Engineer: A methionine sits on a helix at the largely helical site we are considering, on a transglycosylase SLT domain-containing protein from the Enterobacter cloacae complex. The binder is a nanobody, numbered sequentially rather than by an antibody scheme.

The target sequence is: TLSVSWSHYPIAKVESGMNPHAVGWNHDGTRDVGLMQINSSHFSELERQGIDENQLINEPCTSIMVGASILSGMINVYGYNWEAVGAYNAGLKKENYPQRMRYAHKVWAKYQQIKSGK

The starting nanobody is: QVQLQESGGGLVQAGGSLRLSCAASGNTLSGYIVGWYRQAPGKEREFVAGINILDRTTYADSVKGRFTISRDNAKNTVYLQMNSLKPEDTAVYYCAVGLLLLGYDAEGMLYWGQGTQVTVSS

Predicted starting complex, target first:
């Protein structure tokens, strides 16, 4: 993870505006659910782990912990840096580097706002 | 990077108990799933028990009811309490950490400990 525990809270703010019941539909037929906007492509493995969609929507801490696990996977790919944060949203395709960095900057700005109390 | 060190292995008579520890350094365990695996001579490494990021536990059928996995995040340590030990439990026991979405298949685990020997005599 990043050197402070701040990355999941600003990610939640960017992803759902802190709305634990948010549901977004994607053009590929998948959906993003909950505080951390967890994609439905993960639901089969999450079910094997005892985590269902209702928990992702109704238990904000569950959404945060699952999102943190996704971020850890991106850190495993990119290292402990802001591109890993960008990959949370924009994925791993090489052509998505600008999108990864735009998302990373969004999360950074939100983090700075939260630290300052604004 | 996470470094893992198992301890608590040893020689015990059948019917006895041991508690294995897996202490982590270099990063916290709280964002990872943790599994215990074992490997007897001439056999493949097999899953024994796992604990996920929400403390949900999973056990191999051969150890259900006898082994208990638990986590102490304050000590950055995972435990395997092994009761009612049988000679068939003799193996080197490894802890490993991985990602929630990759599950407990050994091929998907990211970091492995060195192993601790458990020997159960009849």
């Amino acid at each position: 993870t990043l050197s402070v525990s701040w990355s999941h809270y600003p990610i939640a703010k960017v992803e759902s505006g802190m709305n634990p019941h948010a549901v977004g539909w994607n053009h590929d037929g998948t959906r993003d659910v909950g505080l951390m906007q967890i994609n439905s492509s993960h639901f089969s493995e999450l079910e094997r782990q005892g985590i269902d969609e209702n928990q992702l929507i109704n238990e904000p801490c569950t959404s945060i912990m699952v999102g943190a696990s996704i971020l850890s996977g991106m850190i495993n790919v990119y290292g402990y840096n802001w591109e890993a944060v960008g990959a949370y949203n924009a994925g791993l395709k090489k052509e998505n580097y600008p999108q990864r960095m735009r998302y990373a900057h969004k999360v950074w700005a939100k983090y700075q706002q939260i630290k300052s109390g604004k | 990077q996470v470094q893992l060190q198992e301890s608590g292995g040893g020689l015990v008579q059948a019917g006895g108990s041991l508690r294995l520890s897996c202490a982590a350094s270099g990063n916290t365990l709280s964002g990872y799933i943790v599994g215990w695996y074992r490997q007897a001579p001439g056999k493949e490494r097999e899953f024994v028990a796992g604990i996920n990021i929400l403390d949900r536990t999973t056990y191999a059928d051969s150890v259900k009811g006898r082994f208990t996995i638990s986590r102490d995040n304050a000590k950055n340590t995972v435990y395997l309490q092994m009761n009612s030990l049988k000679p068939e439990d003799t193996a080197v026991y490894y802890c490993a950490v991985g990602l929630l979405l990759l599950g407990y298949d050994a091929e998907g685990m990211l970091y492995w400990g060195q192993g601790t020997q458990v020997t159960v005599s009849s």

How do they meet?

Analyst: Every structure and outcome here is computed by a model, not measured. In the binder's CDR2, Ile53 and Leu54 cover that methionine, target Met65, while Asn52 hydrogen-bonds to target Gln49. In CDR3, Leu99 rests against target Gly73, Leu100 lies among target Leu46, Gln49, Ile51, Val66 and Ser69, and Leu101 meets target His42, Leu46 and Ile70. Each step edits the binder and is compared with the reference, the best design so far.

Engineer: What does L99S do in CDR3?

Analyst: The modelled interaction gets weaker. Leu99 covers target Gly73, and with serine the binder has no reliable placement. Serine may be too short to reach a helix surface where glycine offers no side chain.

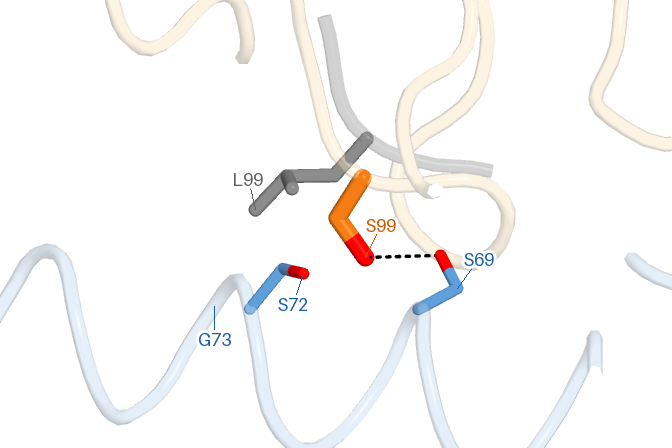
L99S near target Ser69, Ser72 and Gly73, with the old side chain gray, the new one orange and target residues blue. Dashes in these pictures mark polar contacts in a single prediction; a bond that most other predictions lack is treated as absent in the text.

Engineer: And S30A in CDR1 with Y104A in CDR3?

Analyst: Predicted binding is much weaker, and the pose becomes uncertain. Ser30 has no consistent contact and Tyr104 only grazes target Gln49, so the contacts don't explain the loss.

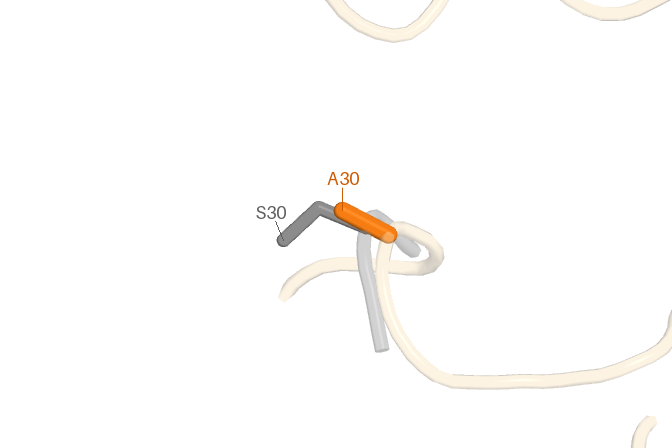
S30A, with no target residue close enough to draw.

Engineer: What about L99N?

Analyst: The modelled interaction gets stronger. Asn99 trades the contact with target Gly73 for one with target Ser69, and hydrogen-bonds to that serine's backbone, although binder Leu54 loses target Thr62. The amide plausibly offers polar bonding at a reach serine lacks. This design becomes the reference.

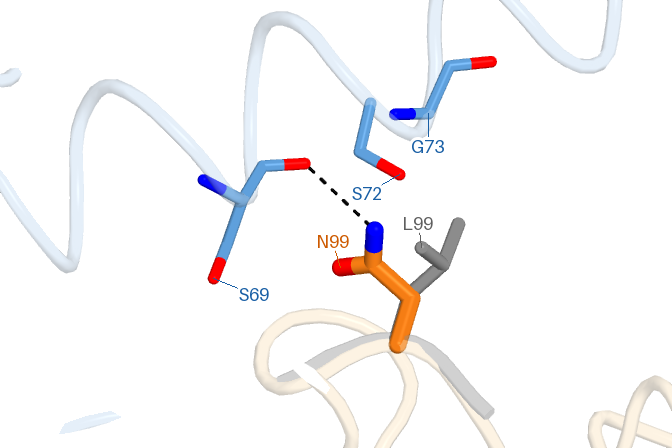
L99N beside target Ser69, Ser72 and Gly73.

Engineer: How do L100N and L110S fare, both in CDR3?

Analyst: They leave the modelled interaction much weaker, with no dependable pose. In the reference, Leu100 nestles against target Leu46, Gln49, Ile51 and Ser69, whereas Leu110 just brushes target Asn76. A polar amide in that largely greasy patch is the likelier cause, though the edits aren't separated.

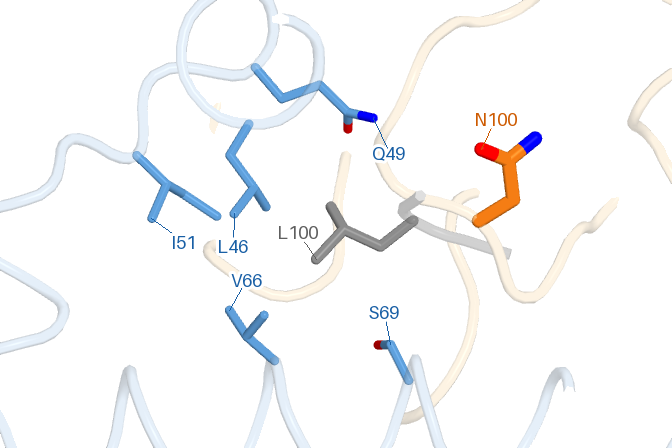
L100N, laid onto the earlier design's pose, among target Leu46, Gln49, Ile51, Val66 and Ser69.

Engineer: What happens with G31L and Y32K in CDR1?

Analyst: The modelled interaction becomes much stronger. Gly31 hardly meets target Ser69, and Tyr32 holds no stable contact. Now Leu31 lies against target Ala68 and Ser72 and bonds to Ser69 through its backbone, while Lys32 hydrogen-bonds to target Ser72 and Asn76. A nonpolar side chain and a long, flexible donor seem to suit this run of small and polar residues, though neither can take sole credit.

Elsewhere, binder Ile53 gains target Val66 and Ser69, and Leu54 regains target Thr62. Binder Leu100 loses its packing with target Gln49 and Ile51, and Asn99 bonds to target Asn76 instead of Ser69. Both edits join L99N in the new reference.

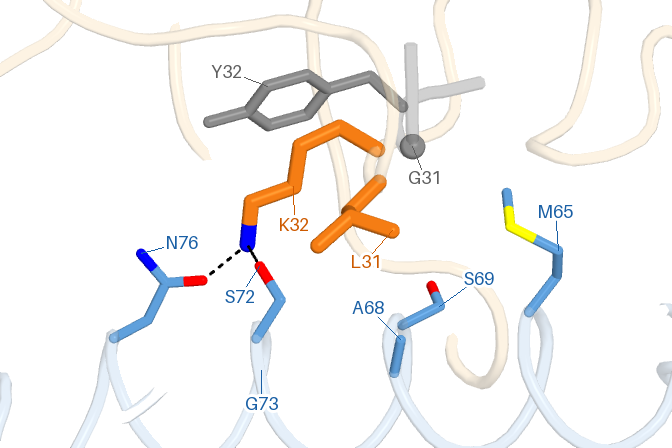
G31L and Y32K along target Ala68, Ser69, Ser72 and Asn76.

Engineer: Suppose we combine L31V and N99G?

Analyst: Binding is predicted to be much weaker. Val31 keeps the backbone bond to target Ser69 and the contact with Ser72, but misses Ala68. Gly99 has no amide for target Asn76, and binder Lys32 loses its bond there too. Shorter packing and lost polar bonds may both contribute.

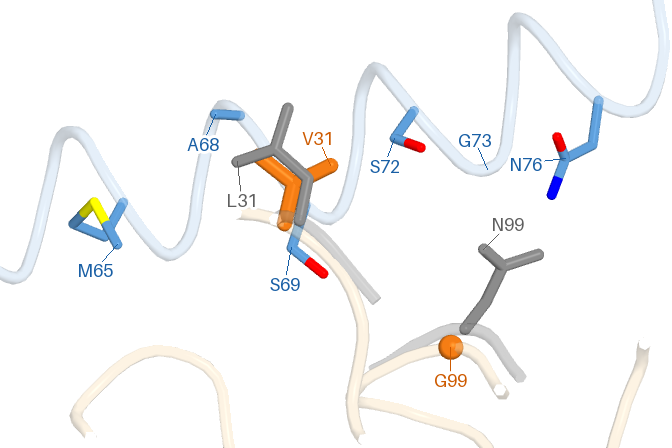
L31V and N99G near target Ala68, Ser69, Ser72 and Asn76.

Engineer: And L31V with K32F?

Analyst: That pair also makes the modelled interaction much weaker. Val31 only skims target Ala68 and Ser69. Phe32, whose ring cannot replace lysine's hydrogen bonds to target Ser72 and Asn76, merely grazes Ser72. Binder Asn99 shifts from target Asn76 back to Ser69.

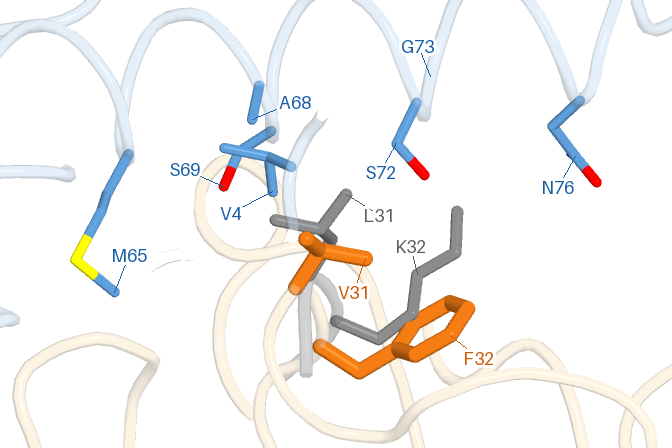
L31V and K32F facing target Ala68, Ser69, Ser72 and Asn76.

Engineer: What does R56K do in CDR2?

Analyst: The modelled interaction is essentially unchanged. Arg56 hydrogen-bonds to the backbone of target Gly50, while Lys56 only brushes target Gln49, Gly50 and Gln55. That bond appears dispensable. The reference keeps arginine.

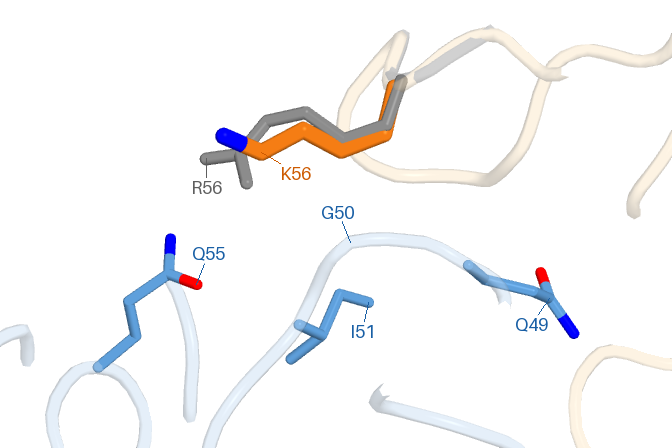
R56K beside target Gln49, Gly50, Ile51 and Gln55.

Engineer: How about L31F alone?

Analyst: Predicted binding gets much weaker. Phe31 contacts target Met65, Ala68 and Ser69, but gives up leucine's contact with Ser72 and the backbone bond to Ser69. Binder Asn99 also loses target Asn76. The rigid ring probably disturbs how the loop sits on the helix, so fit seems to matter more than bulk.

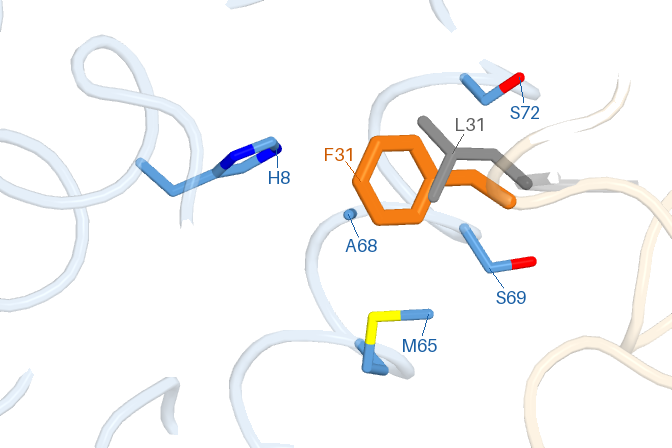
L31F near target Met65, Ala68, Ser69 and Ser72.

Engineer: What comes of I53M and L54P in CDR2?

Analyst: A much weaker modelled interaction. Between them, Ile53 and Leu54 cover target Ile51, Thr62, Met65, Val66 and Ser69, while their replacements retain only Met65. Binder Leu31 and Lys32 lose hydrogen bonds as well. Proline may distort the loop, and methionine may fill the space less snugly than branched isoleucine.

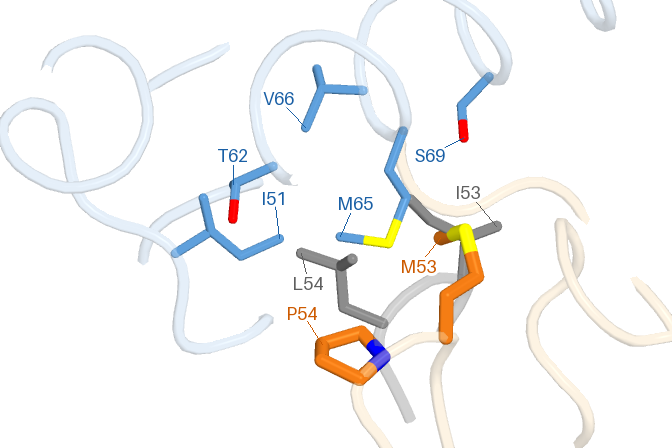
I53M and L54P against target Ile51, Thr62, Met65, Val66 and Ser69.

Engineer: And T58K, further along CDR2?

Analyst: It leaves predicted binding about where it is. Thr58 has only a glancing contact with target Arg48, and Lys58 has no lasting one, which suggests a peripheral position. The edit isn't carried forward.

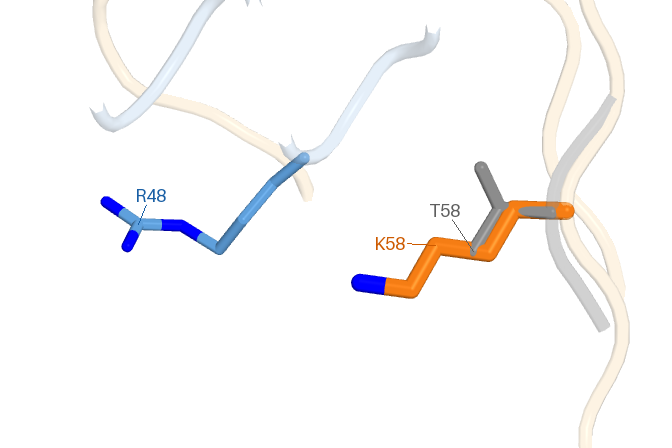
T58K near target Arg48.

Engineer: What about glutamines in that loop, N52Q and L54Q?

Analyst: The modelled interaction weakens sharply, and the binder has no trustworthy placement. In the reference, Asn52 bonds to the backbone of target Gln49, and Leu54 covers target Ile51, Thr62 and Met65. A longer amide could misalign that bond, and a polar one could suit the hydrophobic patch poorly.

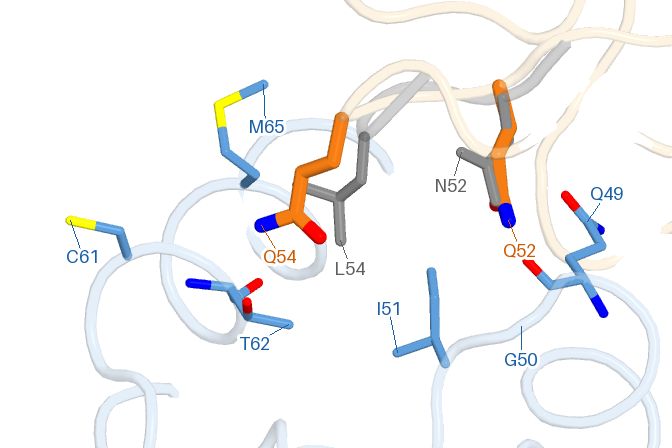
N52Q and L54Q, laid onto the earlier design's pose, near target Gln49, Ile51, Thr62 and Met65.

Engineer: How does K32F do alongside N99G?

Analyst: The predicted interaction is much weaker. Phe32 leans on target Asn76 and Gly99 makes no persistent contact, so these positions lose their hydrogen bonds to target Ser72 and Asn76. Binder Tyr111 picks up a bond to Asn76, apparently without compensating, and CDR2 loses contacts with target Gly50 and Thr62.

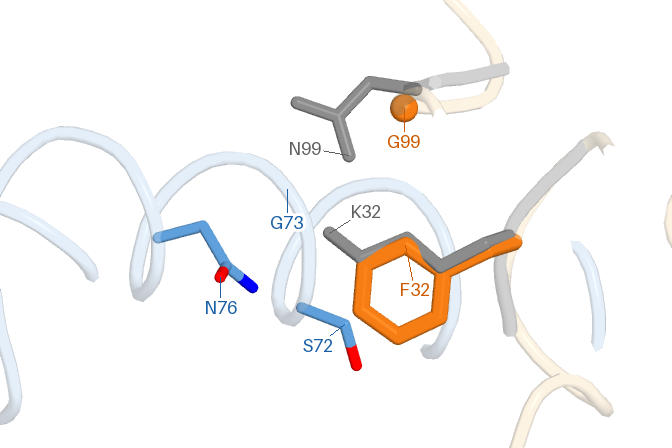
K32F and N99G beside target Ser72, Gly73 and Asn76.

Engineer: Take I33L in CDR1 with N99S. What follows?

Analyst: Modelled binding becomes much weaker, without a credible pose. Ile33 only lightly touches target Gln49, whereas Asn99 bonds to target Asn76. Serine's short reach would fit the earlier L99S result, but I33L could also disturb the loop.

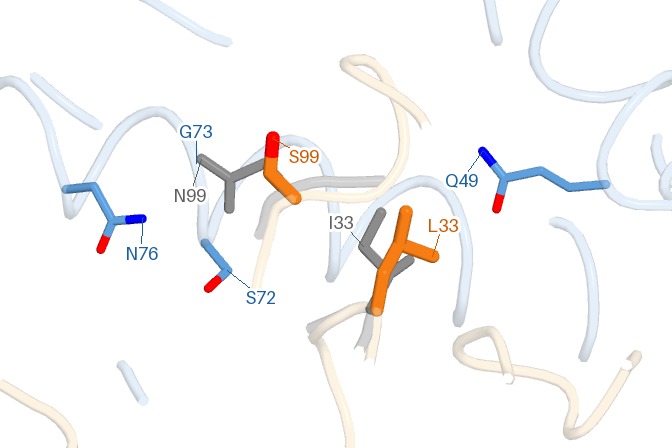
I33L and N99S with target Gln49, Ser72, Gly73 and Asn76.

Engineer: What about T58S with L110F?

Analyst: The modelled interaction gets much weaker. Ser58 loses threonine's faint contact with target Arg48, and Phe110 grazes target Asn76 just as leucine does. Those local changes explain little, but binder Leu31 and Lys32 both lose target Ser72, and Leu31 loses its bond to Ser69. The effect may be indirect.

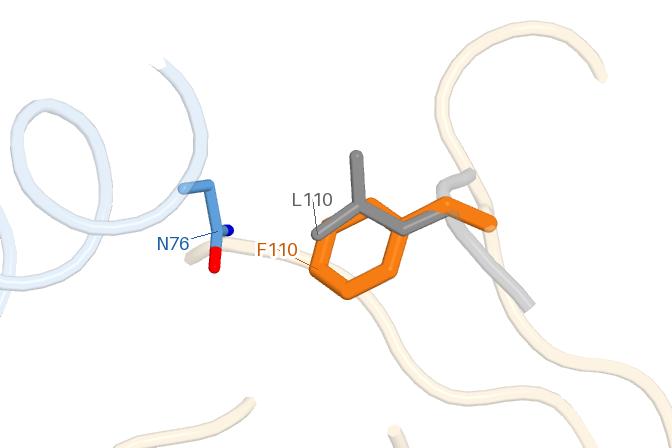
L110F near target Asn76.

Engineer: And N99D with L101I in CDR3?

Analyst: Here the modelled interaction gets weaker. Asp99 only skims target Gly73 and Asn76, and both it and binder Lys32 lack the reference's bonds to Asn76. Ile101 keeps target His42 and Ile70 but loses Leu46. Aspartate's lack of a side-chain donor may matter, as may isoleucine's different branching.

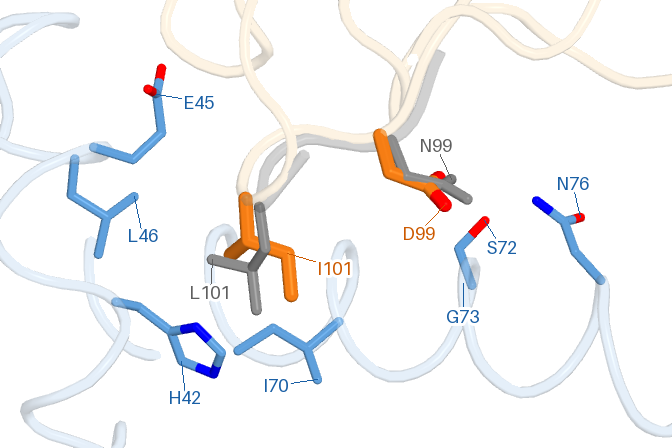
N99D and L101I near target His42, Leu46, Ile70, Gly73 and Asn76.

Engineer: What do two tyrosines do, R56Y and L101Y?

Analyst: Predicted binding holds about level. Tyr56 swaps arginine's bond to target Gly50 for packing against Gly50 and Ile51 and a bond to Gln55. Tyr101 keeps target His42 and Ile70, loses Leu46 and adds Gly73 and Met74. Both sites seem to have room for a ring, though a gain could mask a loss. The reference stands.

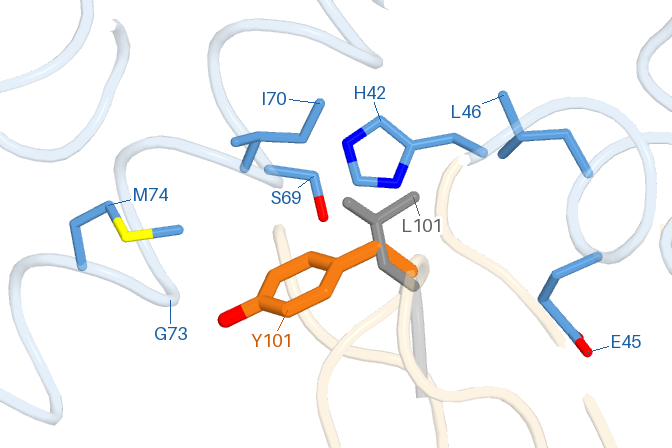
L101Y among target His42, Leu46, Ile70, Gly73 and Met74.

Engineer: How about L54N in CDR2 with Y111D in CDR3?

Analyst: Together they make the modelled interaction much weaker. Asn54 only brushes target Ile51, Thr62 and Met65, which leucine covers, and Asp111 loses tyrosine's slight contact with target Asn76. Binder Leu31 also loses its hold on the target helix. As with glutamine, a polar side chain at 54 is a plausible cause, but it isn't isolated.

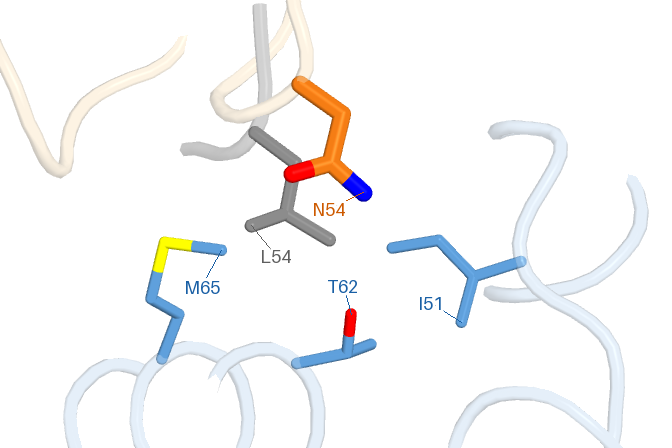
L54N facing target Ile51, Thr62 and Met65.

Engineer: And L31M with L100F?

Analyst: Predicted binding is much weaker, and no pose is convincing. In the reference, Leu31 fits against target Ala68 and Ser72, while Leu100 lies against target Leu46, Val66 and Ser69 and bonds to Gln49 through its backbone. Both replacements are hydrophobic, so shape is the likely problem at one or both positions.

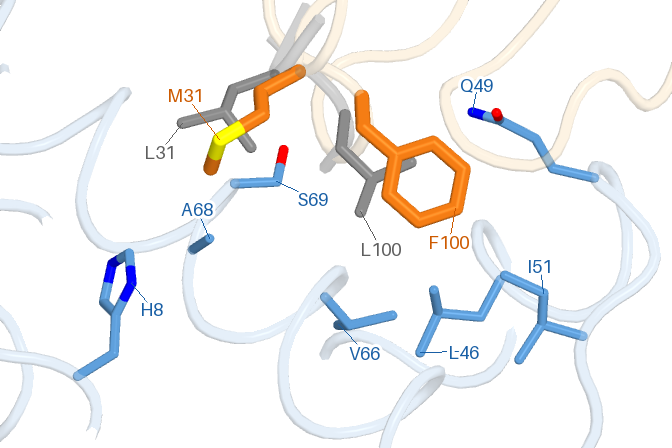
L31M and L100F near target Leu46, Gln49, Val66, Ala68 and Ser69.

Engineer: Which design comes out best overall?

Analyst: The one carrying G31L, Y32K and L99N. Its modelled interaction is much stronger than the start's, with moderate confidence in the predicted interface.

Its sequence is: QVQLQESGGGLVQAGGSLRLSCAASGNTLSLKIVGWYRQAPGKEREFVAGINILDRTTYADSVKGRFTISRDNAKNTVYLQMNSLKPEDTAVYYCAVGNLLLGYDAEGMLYWGQGTQVTVSS

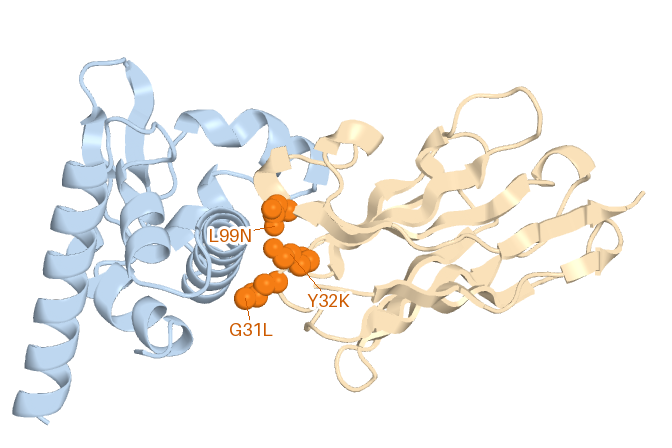
The whole final complex, with the target pale blue, the binder pale orange and side chains that differ from the start as orange spheres.

Engineer: So what does this target want from a binder?

Analyst: The predictions favor aliphatic packing bordered by hydrogen bonds. Binder Ile53 and Leu54 cover the patch around target Met65, Leu100 meets target Leu46 and Val66, and Leu101 lies by target His42 and Ile70. Binder Leu31 fits over target Ala68 and Ser72, with its backbone bonded to Ser69. For polar partners, the predictions favor Asn52 at target Gln49, Lys32 at target Ser72 and Asn76, and Asn99 at target Asn76.

Binder positions 56 and 58 look more forgiving, and 101 may accept tyrosine. The clearest things to avoid are phenylalanine at 31 and serine at 99, each tested alone. Paired edits also argue against valine or methionine at 31, phenylalanine at 32 or 100, polar side chains at 54 or 100, proline at 54, and glycine or aspartate at 99. Even residues with little contact deserve care, since editing them can greatly weaken the modelled interaction.